# Shaping a nanobody against a DUF211 protein

A histidine, able both to hydrogen bond and to pack against other side chains, sits on a strand of our target, a DUF211 domain-containing protein from the TACK group. Nonpolar side chains, polar loops and charged helical residues share the site.

Target sequence: MSSRGTVIKKVVLDVLKPLEPSIIEMASRLASISHVNNVIITSVEIDRSTESVKISIEGDDIDMDKIKTAIEELGAVIHSVDEVTSAKRKKTLT

Starting nanobody: QVQLVESGGGLVQVGGSLRLSCVVSGSVSNLGAMGWYRQAPGKRREMVADILSSGRTYYAGSVKGRFTISRDNAKKTSYLQMNNVKPEDTGVYYCRLLSRREYWGQGTQVTVSS

This is the structural model for those sequences.
Amino acid sequence: MSSRGTVIKKVVLDVLKPLEPSIIEMASRLASISHVNNVIITSVEIDRSTESVKISIEGDDIDMDKIKTAIEELGAVIHSVDEVTSAKRKKTLT
Amino acid sequence: QVQLVESGGGLVQVGGSLRLSCVVSGSVSNLGAMGWYRQAPGKRREMVADILSSGRTYYAGSVKGRFTISRDNAKKTSYLQMNNVKPEDTGVYYCRLLSRREYWGQGTQVTVSS
Repeated sequence: MSSRGTVIKKVVLDVLKPLEPSIIEMASRLASISHVNNVIITSVEIDRSTESVKISIEGDDIDMDKIKTAIEELGAVIHSVDEVTSAKRKKTLT
Repeated sequence: QVQLVESGGGLVQVGGSLRLSCVVSGSVSNLGAMGWYRQAPGKRREMVADILSSGRTYYAGSVKGRFTISRDNAKKTSYLQMNNVKPEDTGVYYCRLLSRREYWGQGTQVTVSS
């Protein structure tokens, strides 16, 4: 069994959000999630109702279920996962 | 106020086709993004398809190539054409409007039978 596993170090998401909350508030909320170290949100397209953003999340063991839940709780939807960085879990030996 | 009404749900045989419609009524200054979500018993609601005001479309991997979303802005309507349906497509289908906020319809049942 490969329980030694891998961890997700980075994801880049294509996300559609309502105009509120702002990208400032969204970045703060995502950065507060455990194992997230920093969040970059880039506004790609904005109209009178919605905003398409690119969200880059970096961390040491990213929990995609928590990320998805947080995004959905803000009224947003993930349209695609555009980039993923996975790495071997280096510190864990059994 | 703003209401979303789905129609076109029902029973469909495996491999068959079904077309869902969602009409937005009420005062909405911008339609924004229109989408379809579904929820099977015991599962989380999942995105099926989304169409932005620009016309750009997105699909869940499980439906890509089989389902097509479209919109008619003059009629304030989105459509989900479901082709080659499978048993796993069974669920309640909700339309969603993302404008200044999100709006949801009441849902329409789609049941795929063999």

All structures and outcomes here are computed rather than measured, so real binding may differ. Numbering is sequential along each chain, and residues belong to the binder unless marked as the target's. Each candidate is made from, and compared with, the template: the best design so far.

## Tyr58Leu + Leu98Val

What happens when side chains shrink in both CDR2 and CDR3?

Prediction: This is a far poorer predicted binder. In the template, Tyr58 rests against target His79, and Leu98 against target Leu16, Pro18 and Thr50. The candidate cannot be placed reliably, perhaps because that packing is reduced, though either swap could be responsible.

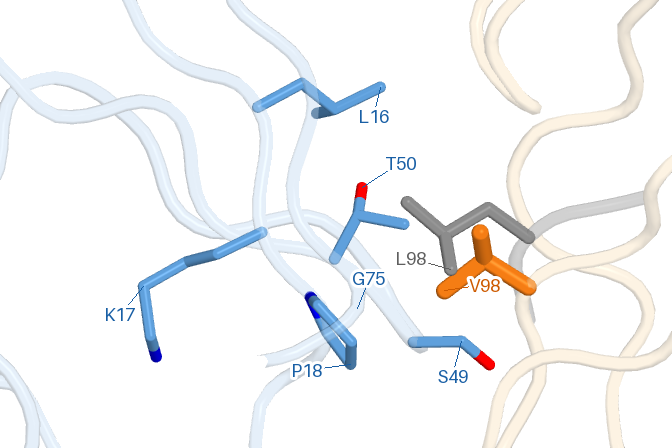
Leu98Val is shown with the old side chain gray, the new one orange, and target residues, including Leu16, Pro18 and Thr50, blue. Here and below, any dashes link polar atoms that lie close in one sampled model; the text goes by what most predictions agree on, which may be fewer bonds.

## Tyr58Trp

How does a larger ring fare in CDR2?

Prediction: Modelled binding is about the same. Tryptophan lies against target His79 just as tyrosine does, suggesting that either ring serves. The template keeps tyrosine.

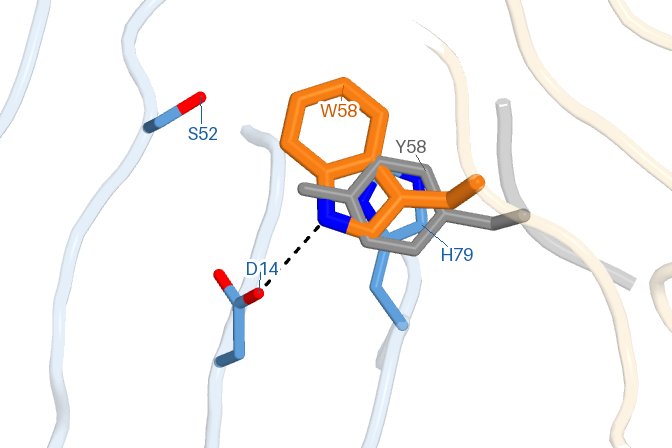
Tyr58Trp appears with target Asp14, Ser52 and His79.

## Ser99Asn

What if a CDR3 hydroxyl becomes an amide?

Prediction: We get a comparable predicted binder, and the template stands. Serine's hydrogen bond to target Ser49 gives way to glancing contacts with target Pro18, Leu19 and Ser49, so that bond seems dispensable.

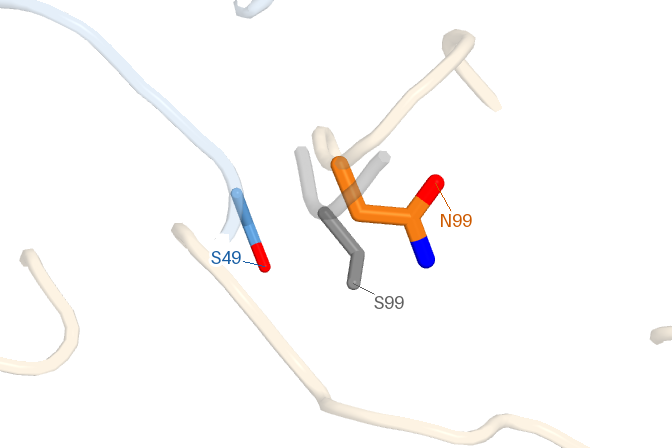
Ser99Asn is drawn beside target Ser49.

## Asp50Phe

What comes of trading a CDR2 acid for an aromatic ring?

Prediction: The swap gives a poorer predicted binder. Asp50 both touches and hydrogen bonds to target His79. Phenylalanine cannot make that bond, which may explain why the modelled complex becomes uncertain.

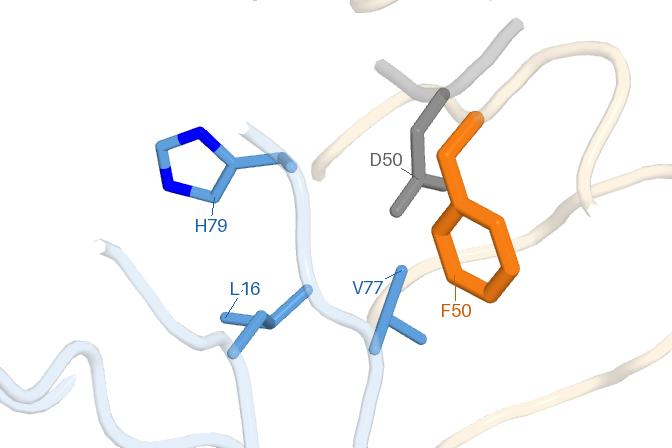
Asp50Phe appears with target Leu16, Val77 and His79.

## Arg100Gly

Does removing a CDR3 side chain matter?

Prediction: Expected binding hardly changes, and the swap is left behind. Arg100 only grazes target Pro18 and Ser49. Glycine forms a backbone-to-backbone hydrogen bond with target Ser49 while Ser99 loses its own bond there, possibly an even trade.

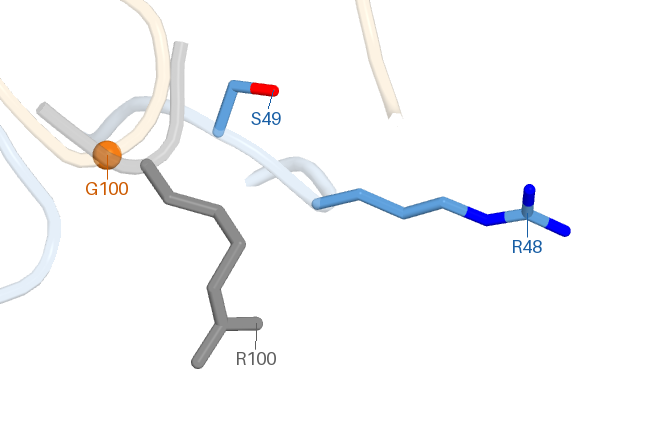
Arg100Gly is shown with target Arg48 and Ser49.

## Glu102Pro

What does proline do late in CDR3?

Prediction: It makes a better predicted binder, which becomes the template. Glutamate merely brushes target Gly75, whereas proline settles against it. Framework Arg44 gains a hydrogen bond to target Thr69 and Leu98 reaches target Lys17, although Ser99 loses its bond to target Ser49. Proline restricts the backbone and may hold the loop in a suitable shape.

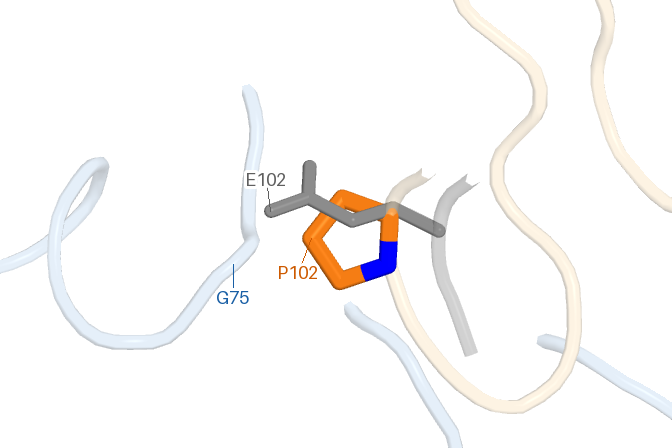
Glu102Pro is drawn beside target Gly75.

## Ser53Lys + Arg100Gly

Suppose the glycine swap returns, now with a lysine in CDR2?

Prediction: The pair is a poorer predicted binder. Ser53 hydrogen bonds to target Asp47, but lysine finds no lasting partner despite its complementary charge. Gly100 replaces faint contacts with backbone bonds to target Leu19 and Ser49. Since glycine is neutral on the earlier template, suspicion falls on losing serine.

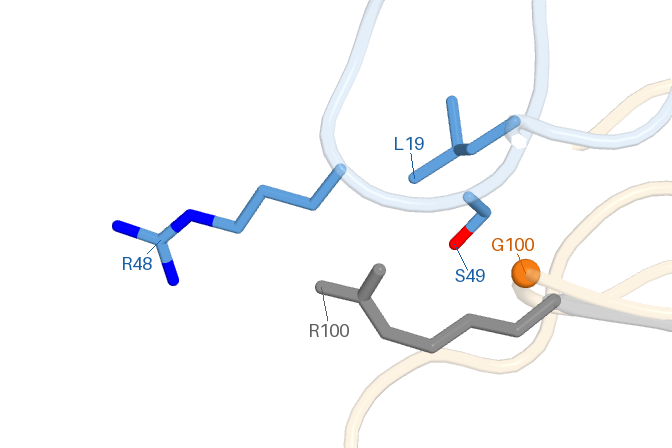
Arg100Gly appears with target Leu19, Arg48 and Ser49.

## Leu98Phe

How does a ring compare with a branched chain in CDR3?

Prediction: This candidate is a better predicted binder and takes over as the template. Leucine contacts target Leu16, Lys17, Pro18 and Thr50. Phenylalanine meets target Leu16, Thr50 and Val77, and its backbone bonds to target Ser49.

The backbones of Ala33 and Ser53 gain hydrogen bonds to target Ser49 and Asp47, respectively, while Pro102 loses its packing against target Gly75. The flat ring probably fills this largely nonpolar patch more fully.

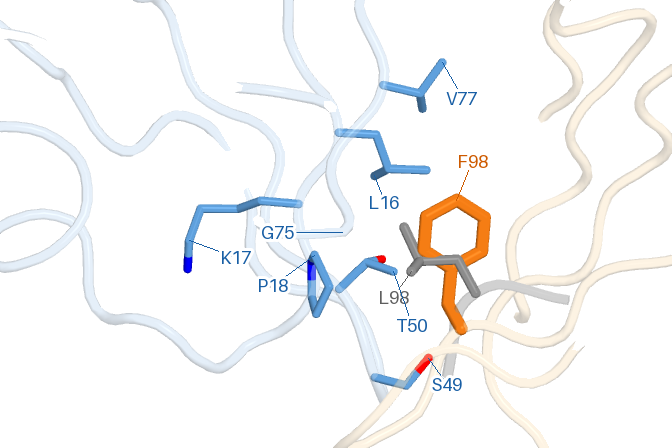
Leu98Phe is shown among target residues including Leu16, Ser49, Thr50 and Val77.

## Asn30Ser

What follows from shortening a polar CDR1 residue?

Prediction: A poorer predicted binder results. Both asparagine and serine lie against target Arg48, so the contacts leave the difference unexplained.

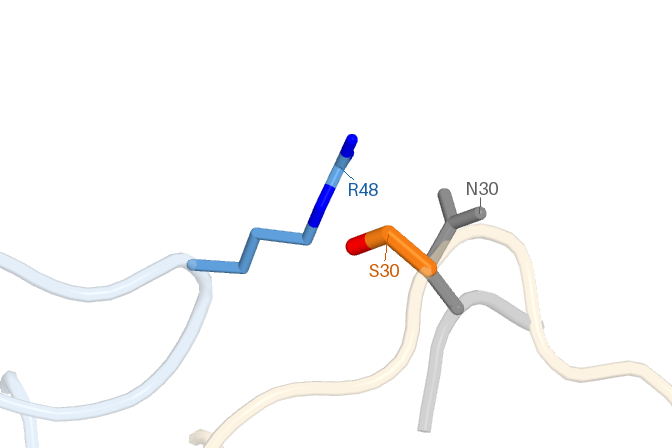
Asn30Ser is drawn beside target Arg48.

## Gly32Glu + Leu52Tyr

What if CDR1 and CDR2 both gain bulk?

Prediction: Together the swaps make a much poorer predicted binder. Gly32 skims target Arg48 and Ser49, while glutamate packs and hydrogen bonds with the latter. Tyr52 keeps leucine's contact with target Leu16, adds target His79 and bonds to target Ser52. However, Asp50 stops packing against target His79, so crowding may outweigh the new contacts.

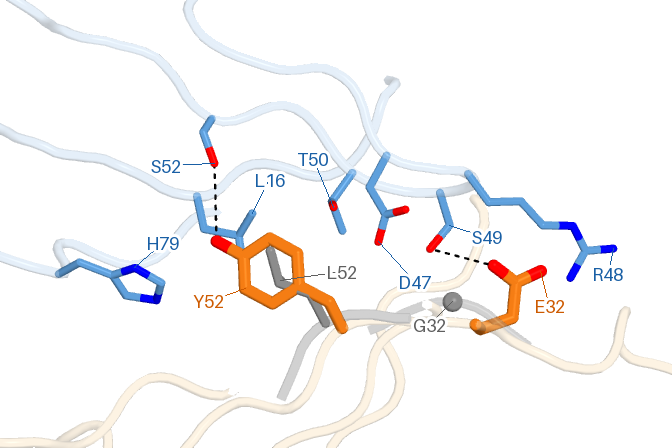
Gly32Glu + Leu52Tyr appears with target residues including Leu16, Ser49, Ser52 and His79.

## Leu52Glu

And a negative charge at that CDR2 position?

Prediction: The candidate is a far poorer predicted binder. Leucine's nonpolar contact with target Leu16 gives way to an uncertain complex. Burying a carboxylate there, near target Asp47, is probably costly.

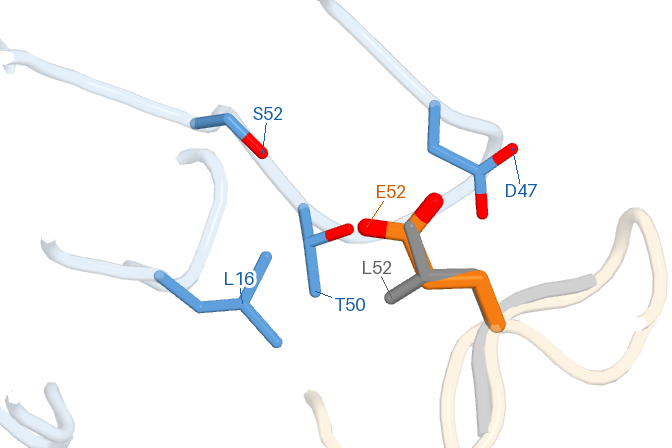
Leu52Glu is laid onto the template's pose, with target Leu16, Asp47, Thr50 and Ser52.

## Tyr58Trp + Arg96Tyr

What happens when the CDR2 tryptophan comes with a CDR3 tyrosine?

Prediction: We obtain a better predicted binder, and both swaps enter the template. Trp58 still rests on target His79. Tyr96 exchanges arginine's hydrogen bond to the target Gly75 backbone for packing against target Val77.

Ala33 now touches target Thr50 and moves its backbone bond there, and Arg44 meets target Lys68. Tyr37 loses contact with target Val77, and Phe98 its bond to target Ser49. Tryptophan's earlier neutrality hints that the new ring at 96 helps, but the swaps may cooperate.

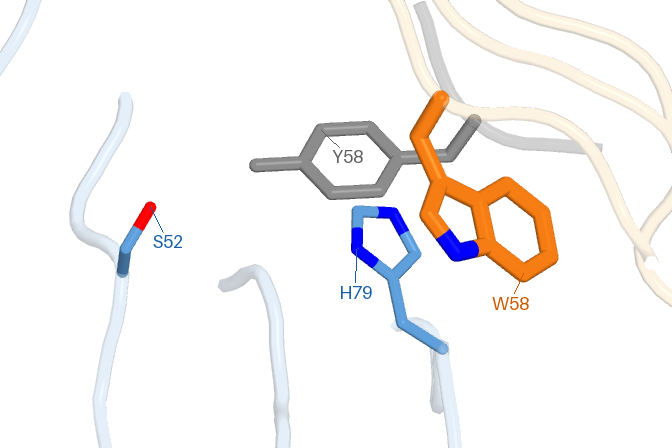
Tyr58Trp is shown with target Ser52 and His79.

## Ala33Pro + Asp50Lys

How do a CDR1 proline and a CDR2 charge reversal combine?

Prediction: They yield a far poorer predicted binder, with no dependable placement. Ala33 and Asp50 pack and hydrogen bond with target Thr50 and His79, respectively. Proline lacks a backbone NH and lysine lacks a carboxylate, so either could disrupt this arrangement.

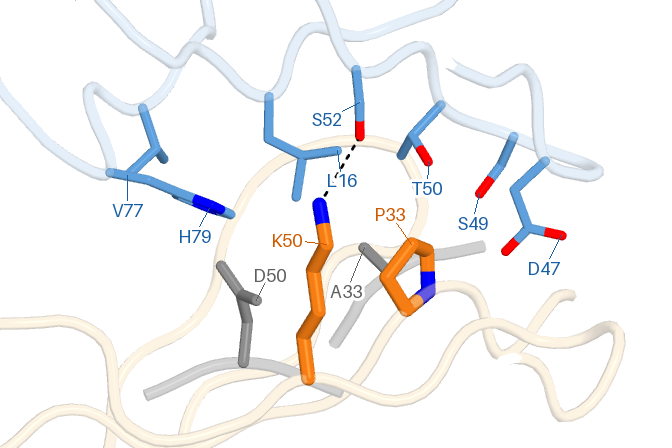
Ala33Pro + Asp50Lys appears with target residues including Thr50 and His79.

## Leu31Lys + Ser54Arg

What does extra positive charge do in CDR1 and CDR2?

Prediction: This is a poorer predicted binder. Leu31 and Ser54 only brush target Arg48 and Asp47, respectively. Lys31 now lies against target Arg48, Asn30 loses that contact, and Arg54 brings a like charge close to it. Repulsion plausibly outweighs a new backbone bond between Arg100 and target Glu20.

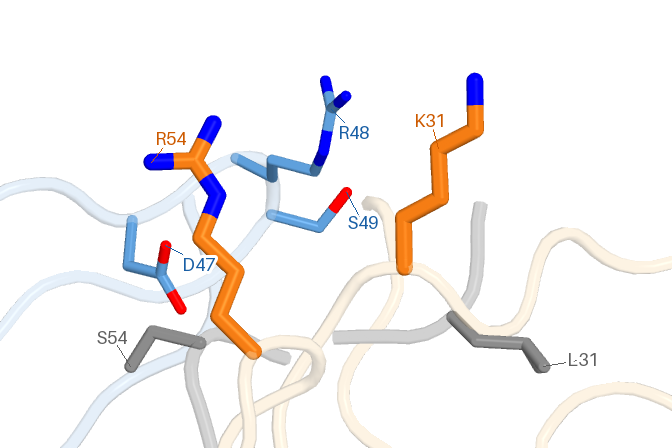
Leu31Lys + Ser54Arg is drawn with target Asp47, Arg48 and Ser49.

## Ser99Phe + Arg101Ala

Suppose CDR3 becomes more hydrophobic?

Prediction: The result is a poorer predicted binder. Phe99 turns serine's faint contact with target Ser49 into a backbone hydrogen bond, and position 101 still just grazes target Pro18. Asn30 gains a bond to target Ser49, but framework Trp104 leaves target Val77, which may be the greater cost.

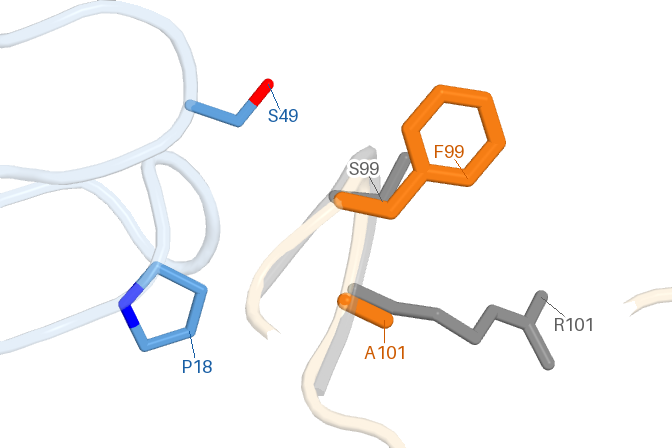
Ser99Phe + Arg101Ala appears with target Pro18 and Ser49.

## Asp50Arg + Phe98Ile

What about arginine in CDR2 with isoleucine in CDR3?

Prediction: A much poorer predicted binder emerges. Arg50 touches target His79 without aspartate's hydrogen bond, and Ile98 keeps the template's contacts except target Lys17. Ala33 also loses its hold on target Thr50, and Arg44 its packing against target Lys68. We cannot separate the two swaps' effects.

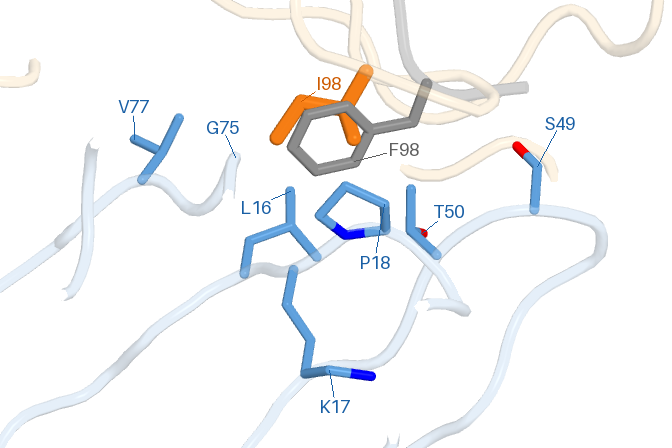
Phe98Ile is shown among target residues including Leu16, Lys17, Pro18 and Val77.

## Ala33Gln + Asp50Thr

How do uncharged polar residues fare at these CDR1 and CDR2 positions?

Prediction: They make a far poorer predicted binder, whose position on the target is unclear. Glutamine may be too long for alanine's place against target Thr50, and threonine may not reproduce aspartate's bond to target His79.

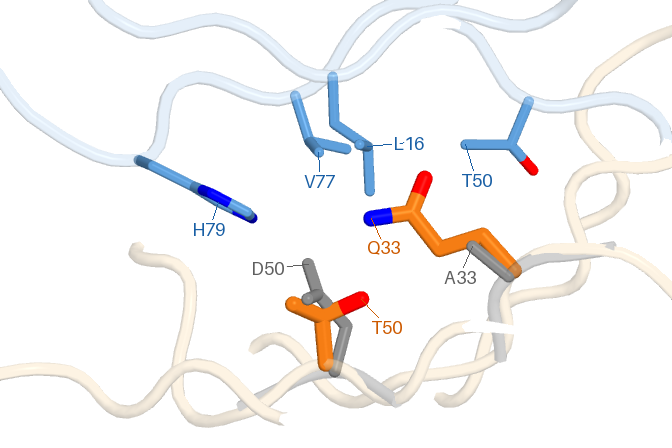
Ala33Gln + Asp50Thr is laid onto the template's pose, with target Leu16, Thr50, Val77 and His79.

## Ala33Leu

What if only the CDR1 alanine grows?

Prediction: That alone gives a far poorer predicted binder. Leucine reaches target Leu16 but gives up the packing and backbone bond with target Thr50, while Trp104 loses target Val77. Extra bulk probably prevents a close approach.

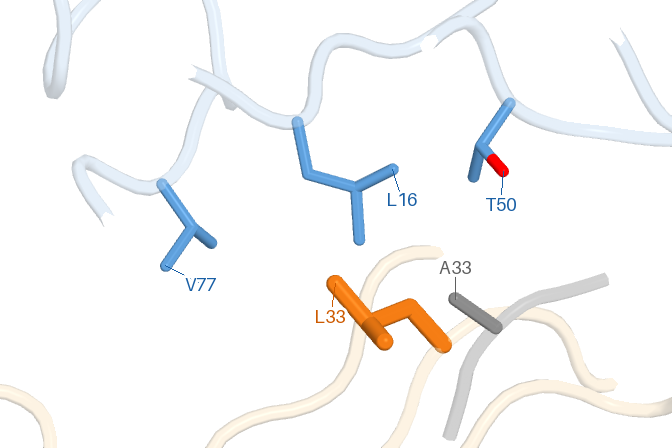
Ala33Leu appears with target Leu16, Thr50 and Val77.

## Phe98Trp

What does enlarging this CDR3 ring do?

Prediction: The candidate is a much poorer predicted binder. Tryptophan retains target Pro18 and Thr50 and adds target Gly75 and a backbone bond to target Ser49, but loses target Leu16, Lys17 and Val77. Although Asn30 gains a bond to the target Arg48 backbone, Ala33 parts from target Thr50 and Tyr96 from target Val77. The ring appears too large for the patch.

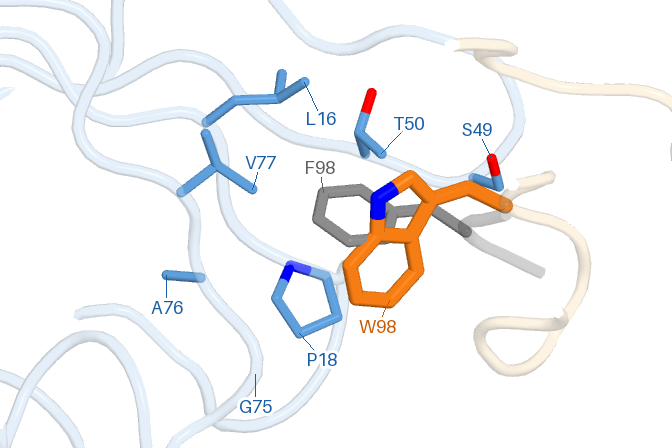
Phe98Trp is drawn with target residues including Pro18, Ser49, Thr50 and Gly75.

## Glu102Pro + Leu98Phe + Tyr58Trp + Arg96Tyr

The best design carries these swaps. It is a far better predicted binder than the start, with a confidently modelled interface.

Final sequence: QVQLVESGGGLVQVGGSLRLSCVVSGSVSNLGAMGWYRQAPGKRREMVADILSSGRTWYAGSVKGRFTISRDNAKKTSYLQMNNVKPEDTGVYYCYLFSRRPYWGQGTQVTVSS

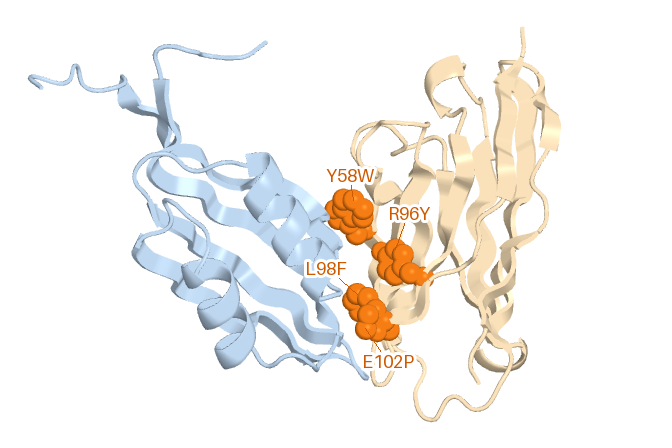
The final complex shows the target in pale blue, the binder in pale orange and the changed side chains as orange spheres.

## What does this target want?

The predictions favor aromatic packing on the target's Leu16, Pro18 and Val77 patch, centered on Phe98 and supported by Tyr96 and Trp104, with proline at 102. Around target His79 they favor aspartate at 50 and tyrosine or tryptophan at 58.

They also favor keeping small Ala33 against target Thr50, nonpolar Leu52 against target Leu16, Ser53 bonded to target Asp47, and Asn30 beside target Arg48. Arg44, Arg45 and Arg56 form modelled salt bridges with target acids, though no candidate tests them.

Designs are expected to fare best when they avoid bulk at 33, an acid at 52, tryptophan at 98, loss of the bond to target His79, and added positive charge near target Arg48.